Editing a nanobody against an eL8/eL30/eS12/Gadd45 domain protein

The target is ribosomal protein eL8/eL30/eS12/Gadd45 domain-containing protein.

Target sequence: MAPKKNKRTADSINSRLALVMKSGKVTLGYKSTLKSLRTGKAKLVIIAGNTPPLRKSELEYYAMLSKTSVHHFSGNNIELGTACGKLFRCSTMAIIDAGDSDILTTSTE

Starting nanobody binder, numbered sequentially along the chain: QVQLQESGGGLVQAGGSLRLSCAASGNISSIDLIGWYRQAPGKEREFVAAIDSGGGGYYADSVKGRFTISRDNAKNTVYLQMNSLKPEDTAVYYCASPSEKYWGQGTQVTVSS

Co-folded model of the target and the binder:
Amino acid sequence: MAPKKNKRTADSINSRLALVMKSGKVTLGYKSTLKSLRTGKAKLVIIAGNTPPLRKSELEYYAMLSKTSVHHFSGNNIELGTACGKLFRCSTMAIIDAGDSDILTTSTE
Amino acid sequence: QVQLQESGGGLVQAGGSLRLSCAASGNISSIDLIGWYRQAPGKEREFVAAIDSGGGGYYADSVKGRFTISRDNAKNTVYLQMNSLKPEDTAVYYCASPSEKYWGQGTQVTVSS
């Protein structure tokens, strides 16, 4: 049986997020993400897989207006929060400064 | 307010197993997330695992498949079963709850090669 490929991909994004948390700058939460889009600071928006469709559409719209890429995280808001090393749910976040991470060059694909 | 106390650390050979316990002073059934962090000497504290109120477990990539988090609400206790331990898992392990912002004193886990 062939090895599962999705585990390797999930490890890549989680590892990149951990490096951003260590060496870069993010904002966590819906309101702060919208503010970062409005002020032009957001470089990438990450949206958890269980985000309500209306909120997801609003984020996509503002990201489009600011020419900011969106990554749709395959996990739920707990998985996104814990990928950032937090013991709380995170439905939406923005990368402000990737630091040493290649998340901005890889996740846009 | 909930106080957390870790136990179950110790010295174990690589490939071995340990089970950590996090005993809570209060009712944990309403706490949404409880989890474990670890800190090796000279390194930043890193996330290990979390468990939600429904029993769903969430893991750092470095421990997936080897560690299992569970909770027993009747005993107000969260467990971390650590299997296939590696020297890289050597650290002080802390139990934490974000709503209480409490950290225990930690329990030392040492994995010898």

All structures and binding effects described here are computed predictions, not laboratory measurements.

1. Problem: The binder's Ser97, in CDR3, grazes the target's Leu87. Should alanine in place of Ser97 go into the affinity-maturation round? Solution: It is optional; predicted binding is about the same. Ala97 makes no lasting contact with the target, which suggests that the serine contributes little. The starting design remains the parent sequence, the best so far and the basis of the next variant.

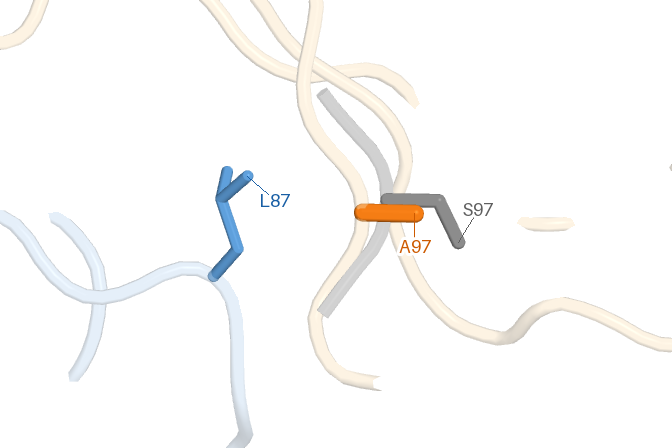
Alanine in place of binder Ser97 near target Leu87, with the old side chain gray, the new one orange and the target blue. Only one of the repeated predictions is pictured each time, with dashes for its possible hydrogen bonds; the text follows the consensus of the predictions, so the two can differ.

2. Problem: The binder's Asp52, in CDR2, rests against target Ile78, while its Ser97 grazes target Leu87. Do arginine in place of Asp52 and methionine in place of Ser97 strengthen binding? Solution: No, predicted binding gets much weaker. The variant cannot be placed reliably on the target. Either longer side chain might crowd the interface, but their effects cannot be separated.

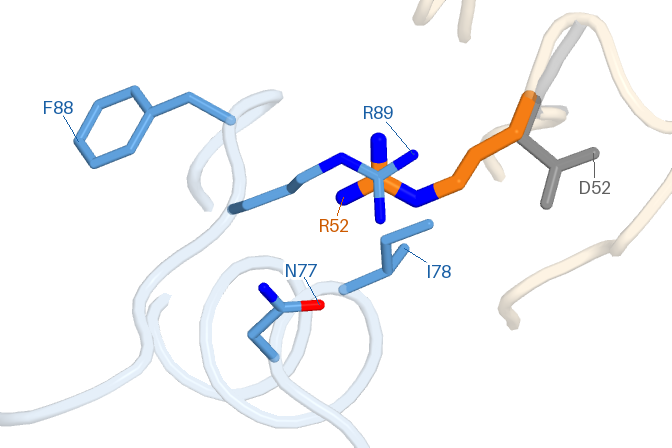
Arginine in place of binder Asp52, overlaid on the earlier pose, with target Asn77, Ile78, Phe88 and Arg89.

3. Problem: The binder's Pro98, in CDR3, lies against target Leu87. Does alanine in place of Pro98 make this a better binder? Solution: Yes, it is predicted to. Ala98 only brushes Leu87, so added contact does not explain the gain. Removing proline's constraint on the backbone may let the loop settle more comfortably. Ala98 joins the parent sequence.

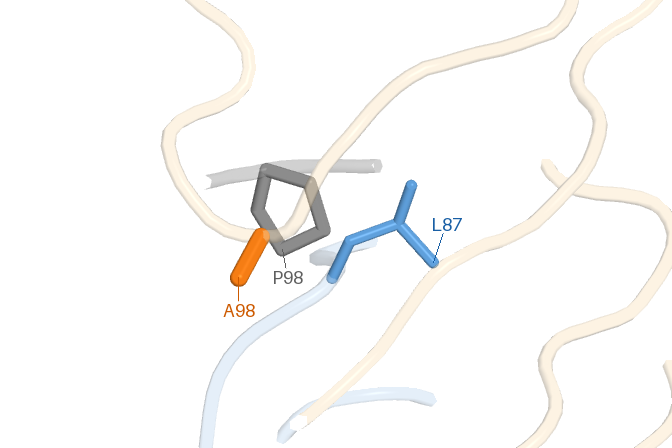
Alanine in place of binder Pro98, beside target Leu87.

4. Problem: The binder's Ala98 now brushes target Leu87. Should valine in place of Ala98 go into the maturation round? Solution: No; it seems to undermine predicted binding severely. Val98 touches Leu87 just as lightly, so the contacts leave the loss unexplained. Valine branches close to the backbone and, like proline, may restrict the shapes the loop can adopt.

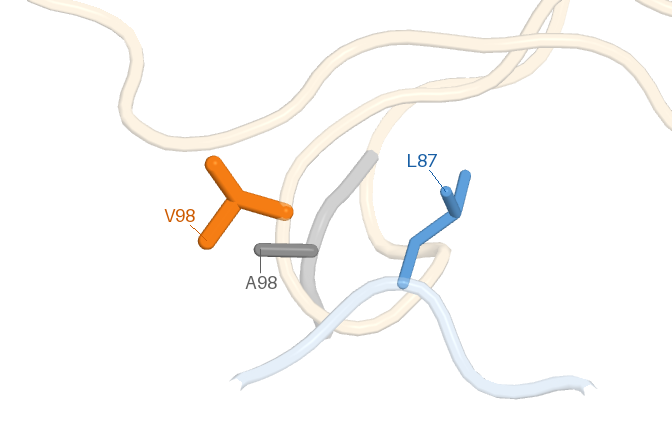
Valine in place of binder Ala98, beside target Leu87.

5. Problem: The binder's Tyr58, in CDR2, lies across Ile78, Glu79 and Thr82 on a target helix. Does aspartate in place of Tyr58 strengthen binding? Solution: No, binding is expected to get far weaker. No dependable bound arrangement emerges. The edit probably strips a broad ring from the helix while bringing a negative charge near the target's acidic Glu79.

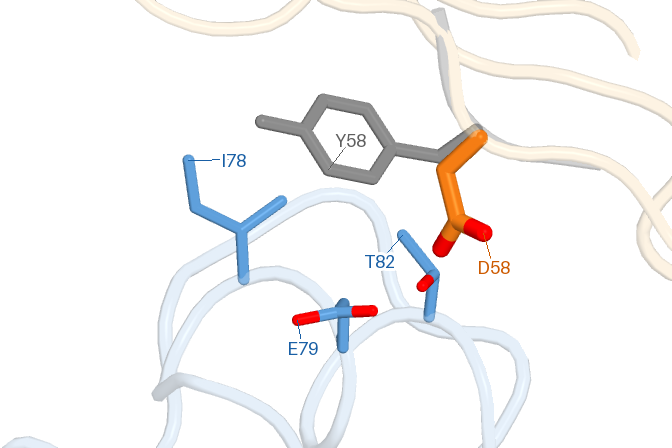
Aspartate in place of binder Tyr58, overlaid on the earlier pose, with target Ile78, Glu79 and Thr82.

6. Problem: The binder's Ser29, in CDR1, has no consistent contact with the target. Does leucine in place of Ser29 make this a better binder? Solution: No, the prediction is for a worse one. Leu29 finds no steady partner either, so contacts offer no explanation. A greasy side chain with nothing to bury against may disturb the loop.

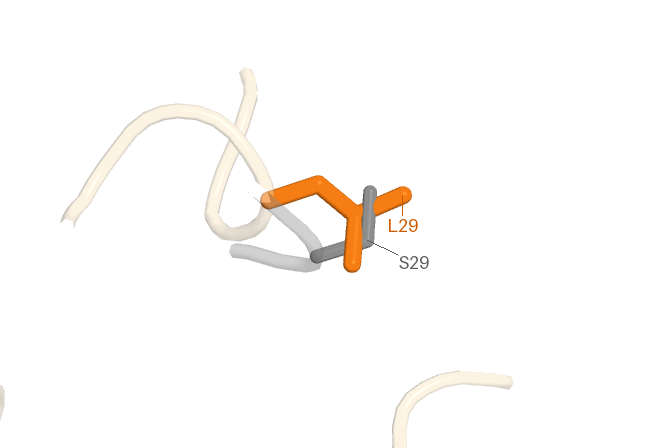
Leucine in place of binder Ser29, with the old binder overlaid on the new pose and no target residue near enough to draw.

7. Problem: The binder's Tyr58 covers target Ile78, Glu79 and Thr82. Should phenylalanine in place of Tyr58 go into the maturation round? Solution: No; modelled binding falls sharply. The binder's position becomes uncertain even though only a hydroxyl is removed. That group may suit the polar surroundings of Glu79 and Thr82, but the tyrosine's contacts include no hydrogen bond that would explain so large a loss.

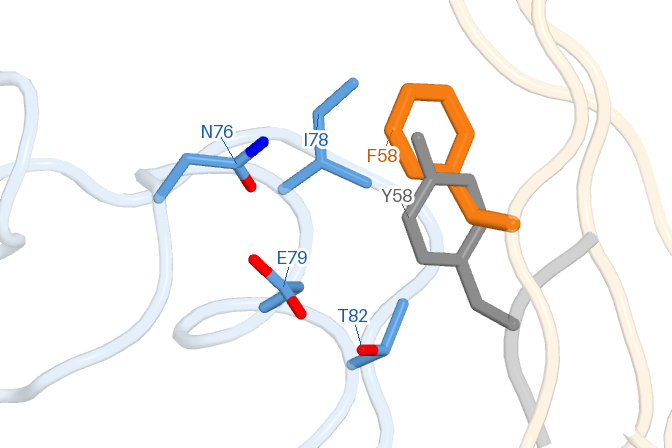
Phenylalanine in place of binder Tyr58, with target Asn76, Ile78, Glu79 and Thr82.

8. Problem: The binder's Leu33, in CDR1, nestles among target Ile78, Leu87 and Phe88. Does phenylalanine in place of Leu33 strengthen binding? Solution: No, computed binding gets much weaker. The variant has no well-defined place on the target. Both side chains are hydrophobic, so shape is the likely issue: a rigid ring may not fit where leucine does.

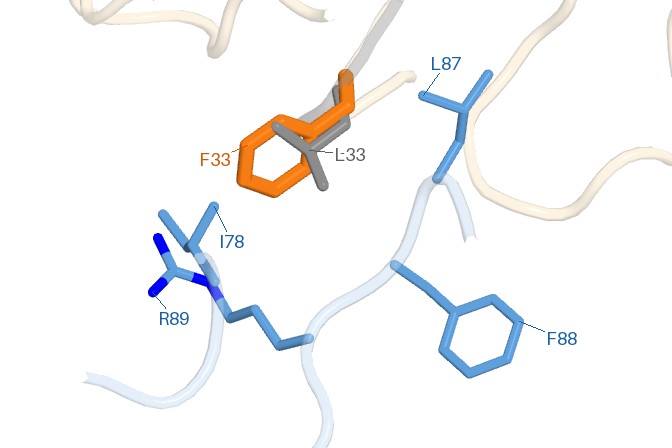
Phenylalanine in place of binder Leu33, overlaid on the earlier pose, with target Ile78, Leu87, Phe88 and Arg89.

9. Problem: The binder's Asp32, in CDR1, forms a salt bridge with Arg89 in a target loop. Does glutamate in place of Asp32 make this a better binder? Solution: Yes, according to the prediction. Glu32 keeps the salt bridge and also leans against Arg89. Its extra methylene probably lets the same negative charge reach the arginine more easily. The parent sequence now carries Glu32 and Ala98.

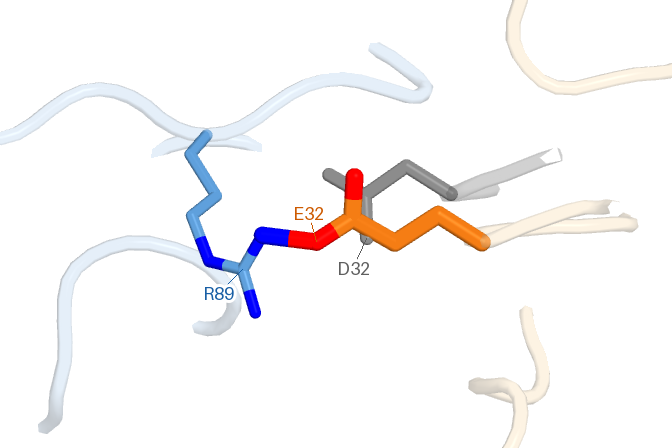
Glutamate in place of binder Asp32, beside target Arg89.

10. Problem: The binder's Gly35, in CDR1, makes only glancing contact with target Leu87. Should tyrosine in place of Gly35 go into the maturation round? Solution: No; it is predicted to undermine binding badly. No trustworthy complex emerges. Glycine has no side chain and may leave room for the target's Leu87, room that a tyrosine ring would fill.

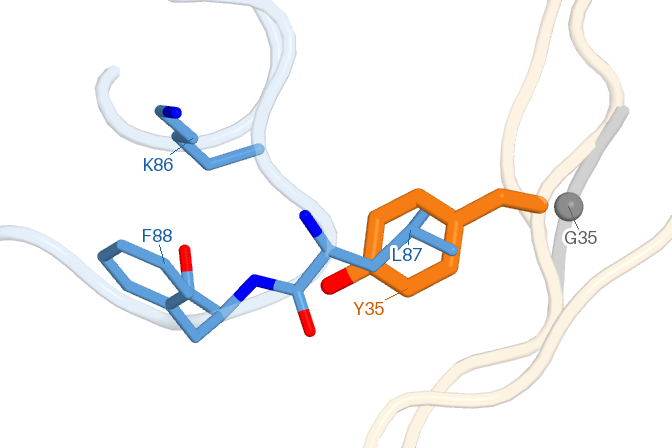
Tyrosine in place of binder Gly35, overlaid on the earlier pose, with target Lys86, Leu87 and Phe88.

11. Problem: In the parent sequence, Asp52 skims target Ile78, and Glu100, in CDR3, rests on target Leu87. Do tryptophan in place of Asp52 and alanine in place of Glu100 strengthen binding? Solution: No, expected binding gets far weaker. How this variant would sit on the target is unclear. Tryptophan may be too bulky beside Ile78, alanine may give up useful contact with Leu87, or both.

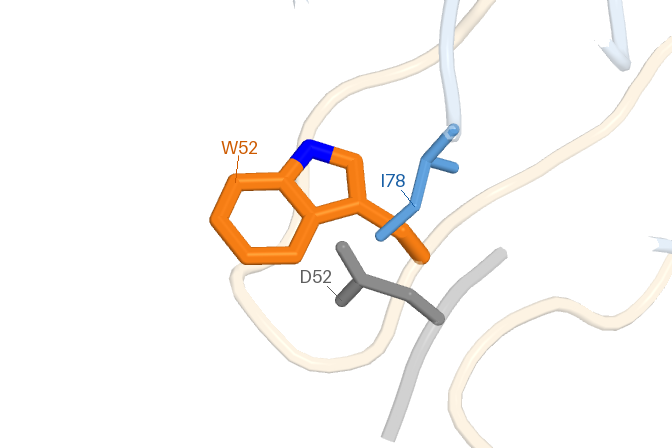
Tryptophan in place of binder Asp52, beside target Ile78.

12. Problem: The binder's Tyr58 still spans target Ile78, Glu79 and Thr82. Does threonine in place of Tyr58 make this a better binder? Solution: No, a far worse one in the prediction. The variant lacks a reliable bound position. Threonine offers a hydroxyl without a ring, and phenylalanine a ring without a hydroxyl, so this site appears to need tyrosine's combination of breadth, reach and a polar tip.

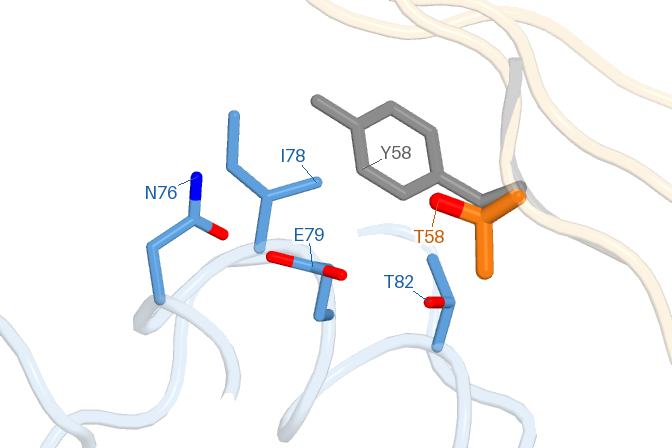
Threonine in place of binder Tyr58, overlaid on the earlier pose, with target Asn76, Ile78, Glu79 and Thr82.

13. Problem: The binder's Ala50, in CDR2, lightly meets target Thr82 and Leu87, and its Ala98 brushes the same leucine. Should glutamate in place of Ala50 and glycine in place of Ala98 go into the maturation round? Solution: No; together they greatly reduce predicted binding. The arrangement of the two proteins becomes uncertain. Glutamate may force a charge into a tight, largely nonpolar space, and glycine may loosen CDR3, but neither edit is tested alone.

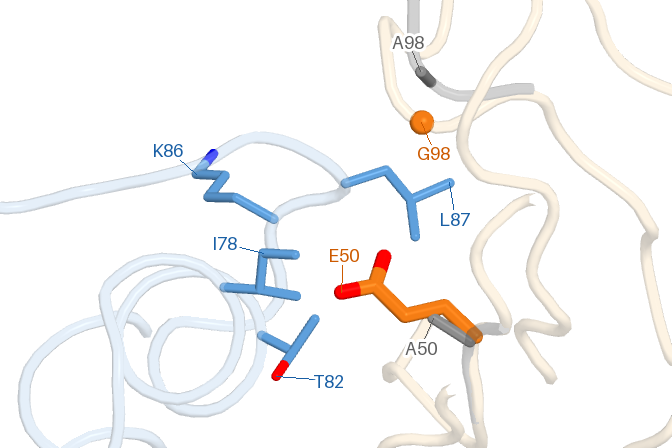
Glutamate in place of binder Ala50 and glycine in place of Ala98, overlaid on the earlier pose, with target Ile78, Thr82, Lys86 and Leu87.

14. Problem: The binder's Asp52 skims target Ile78, and its Ala98 brushes target Leu87. Do serine in place of Asp52 and histidine in place of Ala98 strengthen binding? Solution: Yes, they strengthen predicted binding. Ser52 still only skims Ile78 and His98 has no lasting target contact, but the binder's framework Tyr37 now presses against target Gly85. The pair may let the binder seat itself a little differently, though neither edit can take the credit alone. Both join Glu32 in the parent sequence.

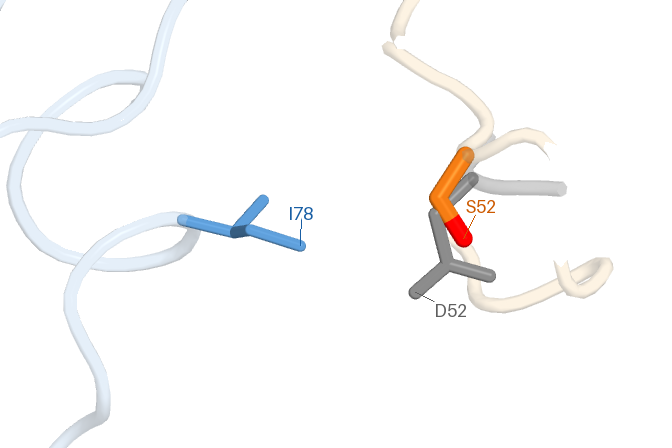
Serine in place of binder Asp52, beside target Ile78.

15. Problem: The binder's Leu33 sits among target Ile78, Leu87 and Phe88. Does tyrosine in place of Leu33 make this a better binder? Solution: No, it is predicted to be a much worse one. As with phenylalanine here, no convincing bound arrangement appears. This hydrophobic cluster probably has too little room for an aromatic ring, with or without a hydroxyl.

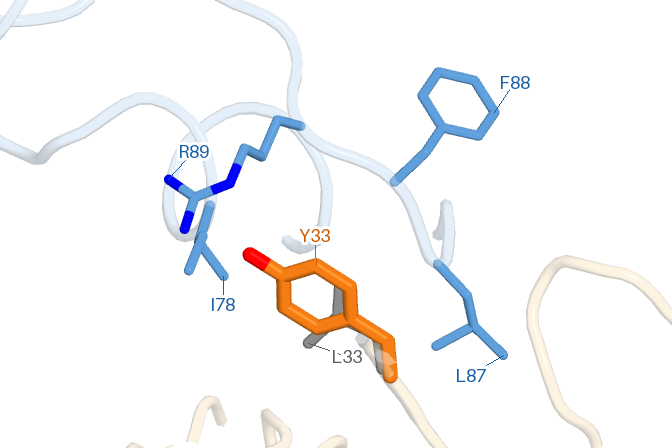
Tyrosine in place of binder Leu33, overlaid on the earlier pose, with target Ile78, Leu87, Phe88 and Arg89.

16. Problem: The binder's Ser99, in CDR3, is in faint contact with target Leu87 and Phe88. Should leucine in place of Ser99 go into the maturation round? Solution: No; it seems to undermine predicted binding. Leu99 rests against Phe88 and forms a backbone-to-backbone hydrogen bond with Leu87, gains that do not explain the decline. They may come at a cost to the loop's shape or the fit elsewhere. The parent sequence keeps Ser99.

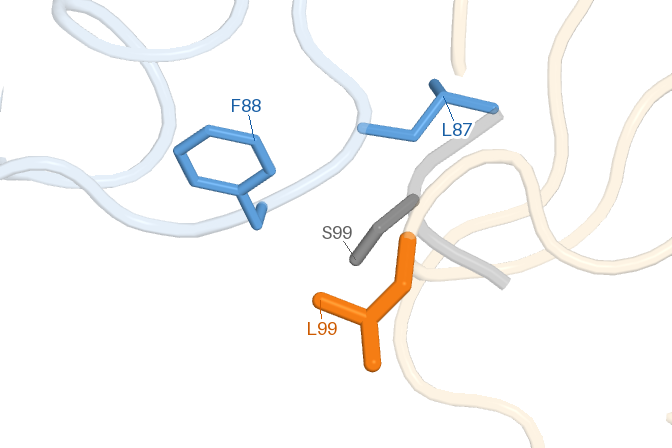
Leucine in place of binder Ser99, with target Leu87 and Phe88.

The best design overall is variant 14, with glutamate in place of Asp32, serine in place of Asp52 and histidine in place of the original Pro98. It is predicted to bind far better than the starting design, and its interface is modelled with confidence.

Final sequence: QVQLQESGGGLVQAGGSLRLSCAASGNISSIELIGWYRQAPGKEREFVAAISSGGGGYYADSVKGRFTISRDNAKNTVYLQMNSLKPEDTAVYYCASHSEKYWGQGTQVTVSS

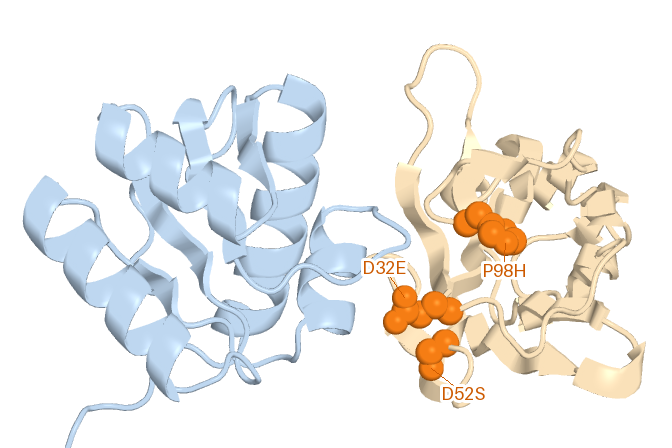
The whole final complex, with the target pale blue, the binder pale orange and the side chains that differ from the start as orange spheres.

The predictions favor a binder that closely fits the target's helix at Ile78, Glu79 and Thr82 and its loop from Gly85 to Arg89. On the binder, that means an aliphatic leucine at 33 for the hydrophobic cluster, a tyrosine at 58 to cover the helix, and an acid at 32, preferably glutamate, to pair with target Arg89.

Other binder residues support the final modelled interface, though none is edited on its own. Tyr37 hydrogen-bonds to the backbone of target Gly85 and lies against Gly85 and Leu87, while Phe47 covers target Thr82 and Gly85. Glu100 rests on target Lys86 and Leu87 and hydrogen-bonds to the latter's backbone. Glu46 forms a salt bridge with target Lys22, and Asp61 a hydrogen bond with target Ser15.

At binder position 98 the predictions favor alanine over proline or valine, and favor histidine further when it comes with serine at 52. They disfavor aromatic rings at 33, tyrosine at 35, leucine at 29 or 99, and every replacement tried for Tyr58. Bulky residues at 52 and glutamate at 50 also look unfavorable, though that evidence comes only from paired edits. Overall, they favor keeping the central packing intact while adjusting the salt bridge and the loop residues beside it.